A tryptophan, set in a loop among glycines, prolines and other aromatic residues, is the most distinctive feature of the site considered here. The site belongs to Caur_2542, a UPF0173 metal-dependent hydrolase from Chloroflexus aurantiacus, and the binder was an antibody Fv.

Target sequence: MATLGRNVTITLIGHGTFHLTTPEGRNILIDAWVDGNPVCPEPWKARVRENLAAIFVTHGHFDHIADLVDLARETGATVVCQYDMVPYLEGEGIPAAQLVGFNKGGTVTVADVRATMTTAHHSSTIYENGQIINLGTAAGYVLRFSNGFTVYHTGDTCVTMDMQIIGELYRPDLVILPIGDHFTMDPRQAAYALKLIGAKYAIPEHYGTFPILTGTPEALIEHCREFGVTTEVIALKPGESVS

Starting design: VH: EVQLVQSGAEVKKPGESLRISCKGSGYSFTSYYMHWVRQAPGQGLEWMGGINPSGGSTGYNQKFKGRVTISADKSISTAYLQWSSLKASDTAMYYCARLGYDFRGPWYFDYWGQGTLVTVSS VL: AIQLTQSPSSLSASVGDRVTITCSATQSVSYMHWYLQKPGQSPQLLIYLGSNRASGVPDRFSGSGSGTDFTLKISRVEAEDVGVYYCMQALRTPYTFGQGTKVEIK

Predicted starting complex, target first:
């Protein structure tokens, strides 16, 4: 198991949902598919709620927000999301005081984390009462912790040249990115994304949860070799942590 | 068009083995979970378990775990439900059902097989 | 396991009647699915994700509800609507069905 050695703990909850403990001991979640997530370990359903400071939301698909409203109301955590998602979430019962909406290129500080919202190329909708509700555009995040450790979570996306710009401006230490194919990057595209970004570590996500998501960490590693990418792939199982 | 075609009705005695089948066509077989649902005579529907035909991983309703085996042969797009030793209480209609991909919410069975009647009596 | 209780267990309706079937869950679910099993047939998807009609389902069928309480309505029942209606949740394993509501047409 790789060691980050930077007082940041990253745990895969399942699919696209991650729990992070920051250098100052603050707990954050990226996306919110927990209680109904078929791959989420039972102990982690309770643990994600413990002293939860913030939830960062990449986009509005069910497999990313299914438990968002419940978690936010139960924990009091600050919900950080794309600006146009805020009115929807407030209408669903999240207190306005818990909502921090912003947009691509902006930076907010929540807990001990400086979060910059990035592009991601994906849809962001839900069905409600027979209607498709537009929740704005999908997003990624560059999370800079108080000790300088920097995580880039791409969100759900294809590979894009914006990733090179993000890599150059923020020099992330670790990237979290999808490899599942069909709705997101496949492993070969993700290996190329790692080439553009240049991070030391990568954690693959968004694969295998549904049978149609056929990408694997093994294929990602193989294609990293193809492109001469030296990024170390850390393939976490649900409930596994790296720190 | 998606079709799930099941093997024919079976009449068996207690203690005998049985394997019934469900062949999927009109879609990529390995891209969808396949599940089994049982309906005892005059009763409602009961979920038994399912399989990811791509890698072969299975999930069972605990009530049926150890009682049946779910498997698939992806080379012929076929899922199976198997008993090693039937009981009279296994008399029921058995349906295969495909688990639909709608990532906007919880999953649902979008297509069903025609059913296989299994009768277990002495 | 999440148990689903339908009401009523059975009903008899005349063509043109409005029919209402309820489904109560023992704990909150995000969405409810509804299936119809016509006499001698396999179940067929009727309503998915609470309120969306499956392909080919007429607009006289509607679903609503949230939390623990969900409703299926038939605005003007027709002779072909005879059968057993089941609600279903797949939020958590084991997936569960309601006990069924038998609809007969006079």
């Amino acid at each position: 198991m790789a060691t980050l050695g930077r007082n940041v703990t990253i745990t895969l909850i399942g699919h696209g949902t991650f729990h992070l403990t920051t250098p100052e001991g603050r707990n954050i979640l990226i996306d919110a598919w927990v209680d109904g997530n078929p791959v989420c370990p039972e102990p982690w359903k309770a643990r994600v709620r413990e002293n939860l400071a913030a939830i960062f939301v990449t986009h509005g698909h069910f497999d990313h927000i299914a438990d968002l409203v419940d978690l936010a109301r139960e924990t009091g955590a600050t919900v950080v999301c794309q600006y146009d998602m805020v009115p929807y979430l407030e209408g669903e019962g999240i207190p306005a005081a818990q909502l921090v909406g912003f947009n691509k290129g902006g930076t907010v500080t929540v807990a001990d984390v400086r979060a910059t919202m990035t592009t991601a190329h994906h849809s962001s909708t839900i069905y409600e009462n027979g209607q498709i509700i537009n929740l704005g555009t999908a997003a990624g995040y560059v999370l800079r912790f108080s000790n300088g450790f920097t995580v880039y979570h791409t969100g759900d996306t294809c590979v894009t040249m914006d990733m090179q710009i993000i890599g150059e401006l923020y020099r992330p230490d670790l990237v979290i990115l999808p490899i599942g194919d069909h709705f997101t990057m496949d492993p070969r595209q993700a290996a190329y994304a790692l080439k553009l970004i240049g991070a030391k570590y990568a954690i693959p996500e968004h694969y295998g949860t549904f049978p149609i998501l056929t990408g694997t960490p093994e294929a990602l590693i193989e294609h990293c070799r193809e492109f001469g990418v030296t990024t170390e792939v850390i393939a976490l199982k649900p409930g596994e942590s790296v720190s | 068009e998606v079709q799930l075609v099941q093997s024919g009705a079976e009449v068996k005695k207690p203690g005998e083995s049985l394997r019934i089948s469900c062949k999927g066509s009109g879609y990529s077989f390995t891209s969808y979970y396949m599940h089994w649902v049982r309906q005892a005579p005059g009763q409602g529907l009961e979920w038994m378990g399912g399989i990811n035909p791509s890698g072969g991983s299975t999930g069972y309703n605990q009530k049926f775990k150890g009682r049946v085996t779910i498997s698939a042969d992806k080379s012929i797009s076929t899922a199976y439900l198997q008993w090693s030793s039937l009981k009279a209480s296994d008399t029921a209609m058995y349906y295969c059902a495909r688990l639909g991909y709608d990532f906007r919410g919880p999953w649902y069975f979008d297509y069903w097989g025609q059913g296989t009647l299994v009768t277990v009596s002495s | 396991a999440i148990q689903l209780t339908q009401s009523p267990s059975s009903l008899s309706a005349s063509v043109g009647d409005r029919v209402t079937i309820t489904c109560s869950a023992t704990q909150s679910v995000s969405y409810m699915h509804w299936y119809l099993q016509k006499p001698g047939q396999s179940p067929q998807l009727l309503i998915y994700l609470g309120s969306n009609r499956a392909s080919g389902v007429p607009d006289r069928f509607s679903g609503s509800g949230s939390g623990t309480d969900f409703t299926l309505k038939i605005s003007r029942v027709e002779a072909e609507d005879v059968g057993v209606y089941y609600c279903m949740q797949a939020l958590r394993t084991p997936y569960t069905f309601g006990q069924g509501t038998k609809v007969e047409i006079k």

Nothing described here was measured; every structure and every outcome was computed. Binder residues carry the prefix H: or L: for the heavy or light chain and are numbered sequentially along each chain, not by an antibody scheme. Target residues, such as the tryptophan W33, have no prefix. Each step was made from, and compared with, the best design up to that point, called the reference.

## Step 1: H:W107F/L:T93Y

The first step replaced a tryptophan in CDR-H3 with phenylalanine and a threonine in CDR-L3 with tyrosine. The starting design could not be placed reliably on the target, so neither old residue had assignable contacts. The predicted binding outlook for the pair was strongly positive, and the variant became the reference.

H:F107 lay against P38 and F210, bridging two target loops, while L:Y93 found no lasting partner. A phenyl ring may fit between these nonpolar side chains better than the larger indole. The substitutions came together, however, so neither can take the credit alone.

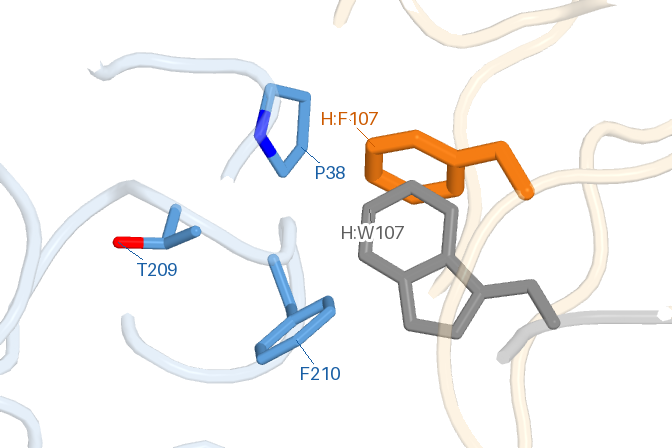
H:W107F beside target P38, T209 and F210, with the old side chain in gray, the new one in orange and the target's residues in blue. These views use one predicted model apiece and draw its polar contacts as dashes; the text follows the consensus of the predictions, so the two can differ.

## Step 2: H:S31I

H:S31, in CDR-H1, rested against I212 of the target and was changed to isoleucine. Predicted binding stayed about where it was, and the reference was kept.

The isoleucine met the same partner, so extra hydrocarbon beside I212 apparently added little. Elsewhere, L:R92 gave up its hydrogen bonds to the backbone of N37 and P38 and settled against E42.

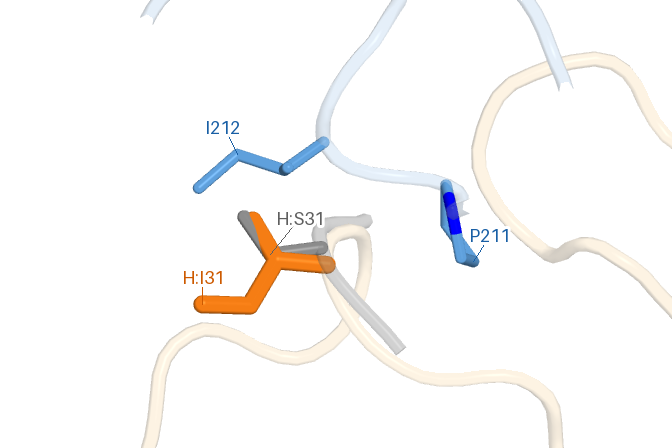
H:S31I with target P211 and I212.

## Step 3: H:S31D/H:L99F/L:L91W

Here the serine beside I212 became aspartate, and two leucines became aromatic. H:L99, in CDR-H3, had no consistent contact with the target, whereas L:L91, in CDR-L3, lay against G36. The modelled interaction suffered greatly, and none of the substitutions was retained.

The variant had no dependable placement, leaving no new contacts to explain the loss. A charge beside a nonpolar residue and added bulk at either leucine were all possible causes.

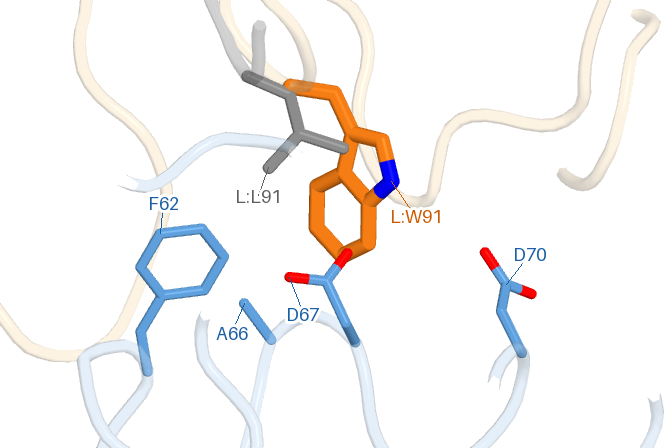
L:L91W with target F62, A66, D67 and D70.

## Step 4: H:F107Y/L:L91Y/L:Y93T

Tyrosine replaced both H:F107, which touched P38 and F210, and L:L91, which touched G36. L:Y93, without a regular partner, reverted to threonine. The computed outlook for binding was strongly negative, so the reference stood.

No well-defined complex emerged. A hydroxyl may be unwelcome between P38 and F210, or a ring may be too large beside G36. The reversion could also have mattered, for instance through the shape of CDR-L3.

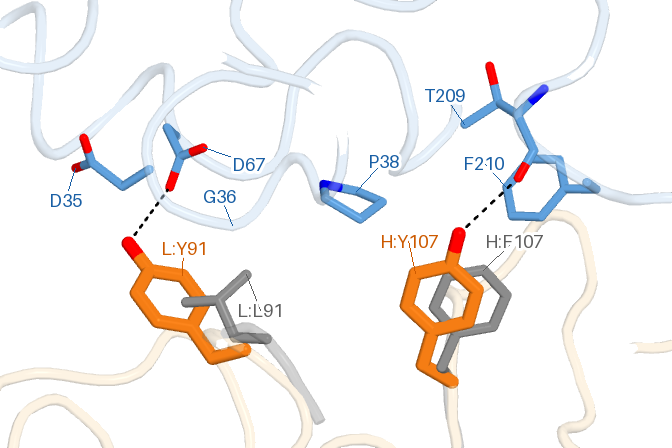
L:L91Y and H:F107Y with target D35, G36, P38, D67, T209 and F210.

## Step 5: H:G105Y

H:G105, in CDR-H3, only grazed F62 and was exchanged for tyrosine. Predicted binding went down sharply, and the glycine was kept.

The binder no longer held a reliable position. Glycine takes little room and allows backbone angles that other residues resist, so the tyrosine may have crowded the target or distorted the loop that also carries H:F107.

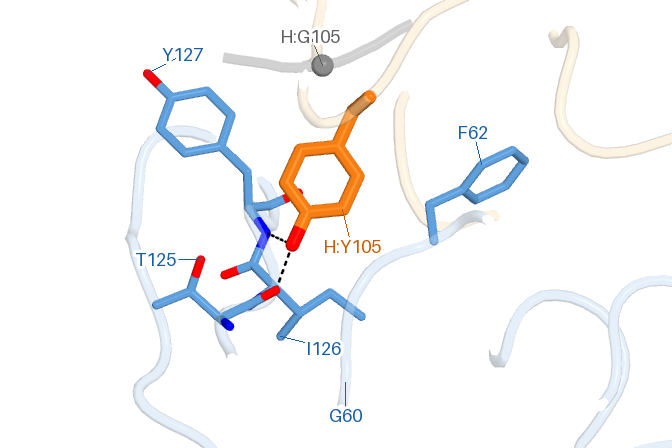
H:G105Y with target G60, F62, T125, I126 and Y127.

## Step 6: H:S31D

Aspartate was now introduced alone at H:S31, the neighbour of I212. The interaction with the target was predicted to suffer severely, and the reference was unchanged.

This substitution was enough to leave the complex without a trustworthy arrangement. Since both serine and the larger isoleucine were tolerated, charge was a likelier cause than size. A carboxylate pressed against a hydrocarbon side chain sheds water without gaining a polar partner.

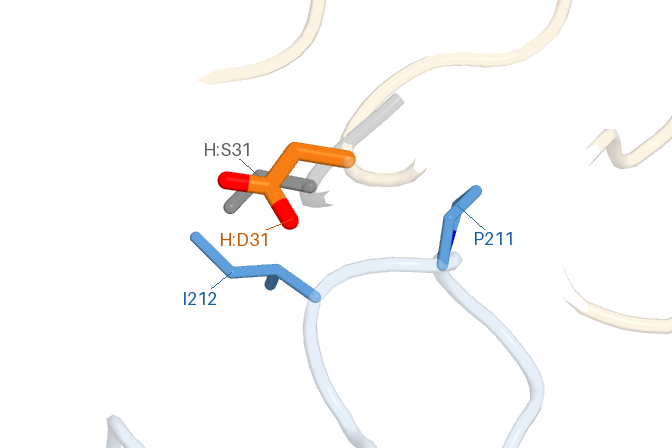
H:S31D with target P211 and I212.

## Step 7: L:S28K

L:S28, in CDR-L1, made no persistent contact with the target and was changed to lysine. The predicted binding outlook was slightly positive, and L:K28 joined the reference.

The lysine formed salt bridges with D35 and D70, and L:Y31 came to lie against G36. The new charge also sat near the positive R49, however, and L:R92 lost its hydrogen bonds to the backbone of N37 and P38. The long side chain probably helped by reaching acids beyond the range of serine, with repulsion from R49 offsetting part of the gain.

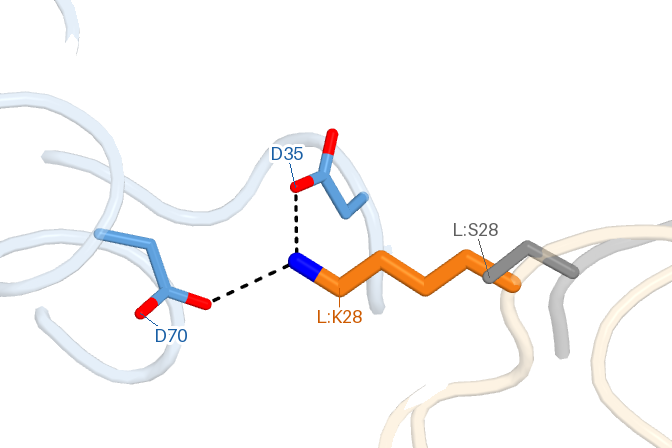
L:S28K with target D35 and D70.

## Step 8: H:S31D/L:L91W

In the updated reference, aspartate replaced the serine against I212, and tryptophan replaced the leucine against G36. Computed binding fell steeply, and the pair was discarded.

The variant could not be positioned with any certainty. The aspartate might account for that, given step 6, so the result said little about the tryptophan.

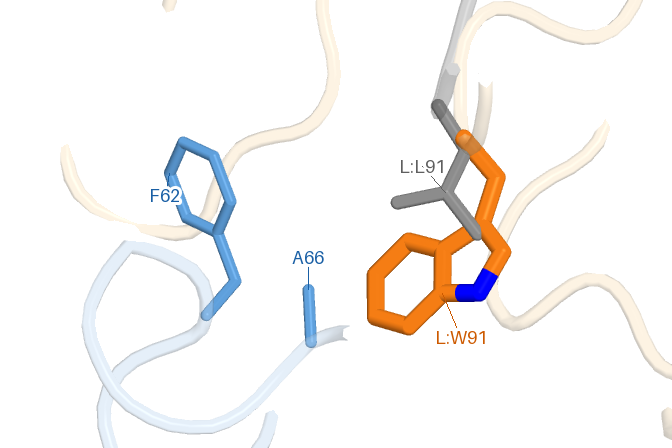
L:L91W with target F62 and A66.

## Step 9: H:S31D/H:G59K/L:L91W

The same substitutions beside I212 and G36 were combined with lysine at H:G59, a CDR-H2 residue that had no stable contact. The modelled interaction suffered, and the reference remained in place.

The binder adopted a shifted position, with H:D31 on I212, L:W91 on the helix residue A66, and H:K59 on P38 near the like charge of K45. L:K28 gained a salt bridge to target E92, but H:F103 left Y127 and H:P106 left W33. The loss was smaller than in step 8, which differed only in lacking H:K59. The lysine thus seemed to compensate in part, perhaps through its contact with P38, although it was never tried alone.

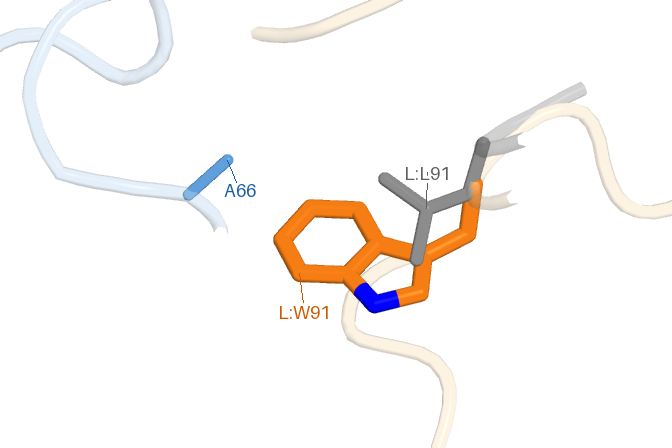
L:L91W with target A66.

## Step 10: H:S31D/H:S54Y/L:L91W

This time the changes beside I212 and G36 were accompanied by tyrosine at H:S54, a CDR-H2 residue in faint contact with T214. The outlook for binding was predicted to be very poor, and nothing was carried forward.

With no credible placement, the new contacts were unknown. The result resembled step 8, suggesting that the tyrosine could not make up for the other two substitutions.

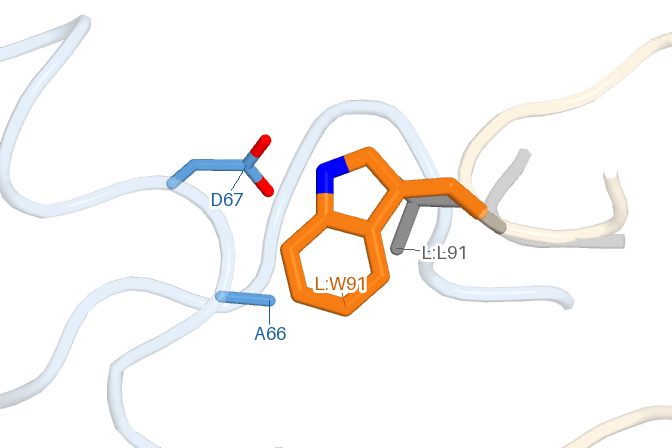
L:L91W with target A66 and D67.

## Step 11: H:S54Y/H:G55S

Two adjacent CDR-H2 residues were changed: H:S54, which brushed T214, and H:G55, which had no sustained contact. Predicted binding went up, and both substitutions entered the reference.

H:Y54 packed against T214, while H:S55 found no steady partner and H:Y101 lost its contact with P211. The ring plausibly filled space that serine had left open. An effect of H:S55 on loop shape could not be excluded, because neither substitution was tested alone.

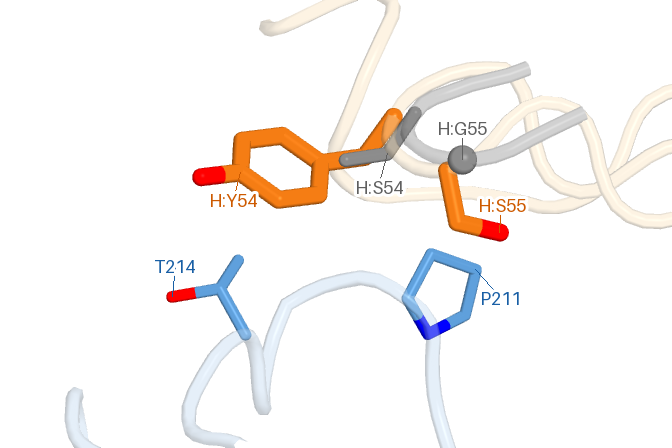
H:S54Y/H:G55S with target P211 and T214.

## Step 12: L:L91W

Tryptophan was next placed by itself at L:L91, the leucine lying on G36. The computed interaction suffered heavily, and the leucine stayed.

The indole lay against A66 instead, and the binder moved. H:S31 parted from I212 and H:F103 from Y127, while the hydrogen bond to the G208 backbone passed from H:Y33 to H:N52. Because glycine has no side chain, a residue packed on G36 lies close to the target backbone. A large ring probably could not fit there without displacing the whole Fv, which would also be consistent with the tyrosine in step 4.

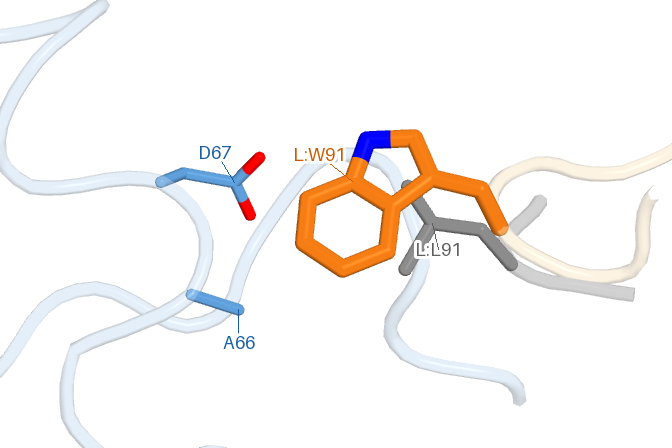
L:L91W with target A66 and D67.

## Step 13: L:S30H

L:S30, in CDR-L1, hydrogen-bonded to the backbone of D35 and G36 and was replaced by histidine. The predicted binding outlook was strongly negative, and the reference kept its serine.

The histidine bonded to D70 instead, and the binder shifted. H:Y33 gained packing against T209 and F210, but H:Y101 lost F210 and H:F103 lost Y127. A short hydroxyl side chain seemed to suit this close approach to the backbone in a way that an imidazole could not reproduce.

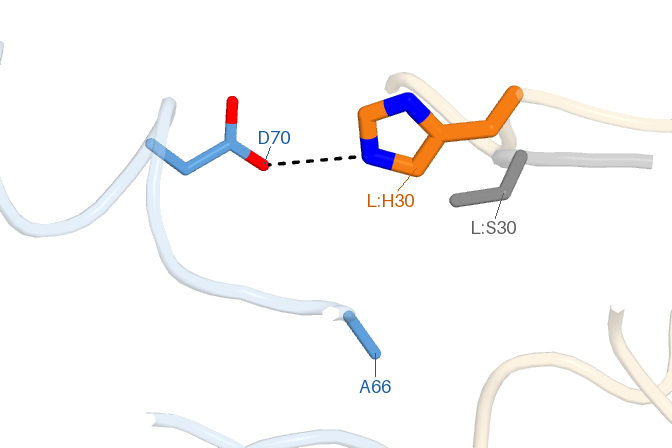
L:S30H with target A66 and D70.

## Step 14: H:S31D/L:S30K

Two serines received charges: H:S31, against I212, and L:S30, bonded to the backbone of D35 and G36. Expected binding went down a long way, and neither substitution was adopted.

In the displaced complex, H:D31 still touched I212, while L:K30 formed a hydrogen bond to target Y88 and a salt bridge to target E92. The contacts of H:Y101 with F210 and H:F103 with Y127 were again lost. The new polar bonds apparently did not repay these losses, although the aspartate, damaging by itself in step 6, obscured the lysine's share.

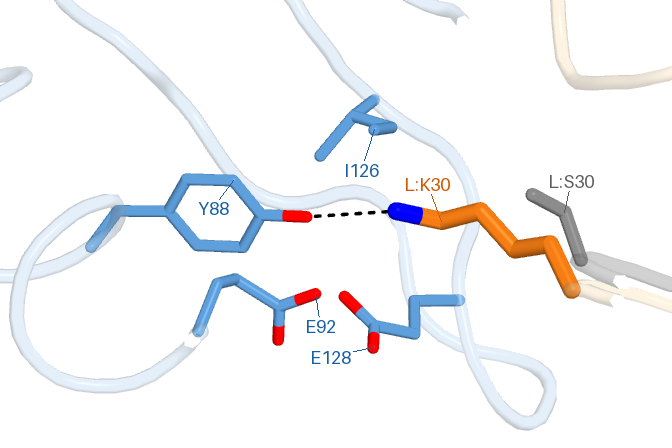
L:S30K with target Y88, E92, I126 and E128.

## Step 15: H:S31D/L:L91W

The pair from step 8, replacing the residues on I212 and G36, was applied to the reference that now carried H:Y54 and H:S55. The predicted interaction suffered badly, and the reference was retained.

H:D31 stayed on I212, and L:W91 lay against A66 while its backbone hydrogen-bonded to that of G36. The binder had moved, however, separating H:Y33 from G208, H:F103 from Y127 and H:P106 from W33. As in step 12, local gains around the tryptophan seemed to come at the expense of heavy-chain contacts.

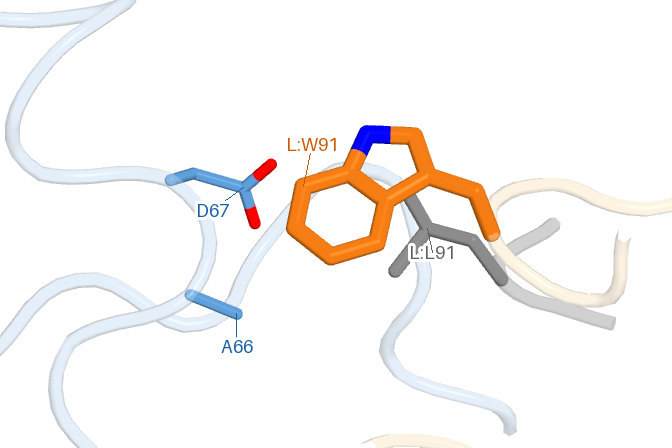
L:L91W with target A66 and D67.

## The resulting design

The best design overall came from step 11 and carried H:S54Y/H:G55S/H:W107F/L:S28K/L:T93Y. It was predicted to bind far better than the starting design, and its interface was modelled with confidence.

Final design: VH: EVQLVQSGAEVKKPGESLRISCKGSGYSFTSYYMHWVRQAPGQGLEWMGGINPYSGSTGYNQKFKGRVTISADKSISTAYLQWSSLKASDTAMYYCARLGYDFRGPFYFDYWGQGTLVTVSS VL: AIQLTQSPSSLSASVGDRVTITCSATQKVSYMHWYLQKPGQSPQLLIYLGSNRASGVPDRFSGSGSGTDFTLKISRVEAEDVGVYYCMQALRYPYTFGQGTKVEIK

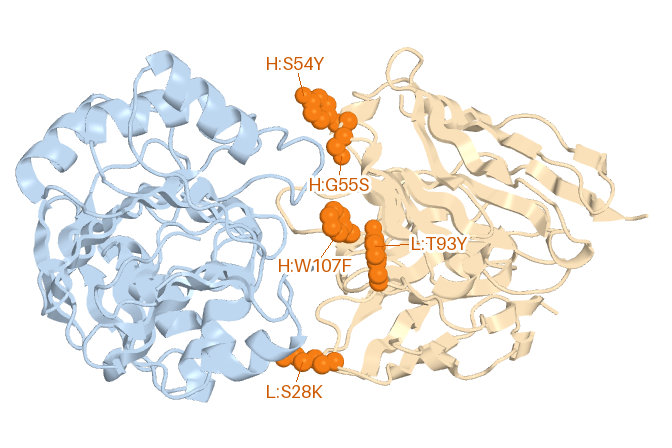
The whole final complex, with the target in pale blue, the binder in pale orange and the side chains that differ from the start as orange spheres.

## What the target wants from a binder

The predictions favored a heavy chain that laid rings against the target's loops. In CDR-H3, H:F107 covered P38 and F210, H:P106 met W33, F62 and F210, and H:Y101 also touched F210, while H:F103 and H:R104 lay against Y127. H:Y33 bonded to the backbone of G208 and T209 and shared P211 with H:N52. An uncharged residue at H:31 suited I212, and tyrosine on T214 was favored at H:54 when accompanied by H:S55.

From the light chain, the predictions favored a close fit to the backbone around G36, supplied by the small hydroxyl side chain of L:S30 and the aliphatic L:L91. Positive side chains paired with nearby acids, L:K28 with D35 and L:R92 with E42. Each also lay near a like charge, R49 and K45 respectively, and the predicted gain from the lysine was slight.

The predictions argued against aspartate at H:31, tyrosine in place of H:G105, tryptophan and possibly other large rings at L:91, and larger side chains at L:30. Several such variants made attractive new contacts, yet every one that shifted the Fv and drew H:F103 away from Y127 was predicted to bind less well.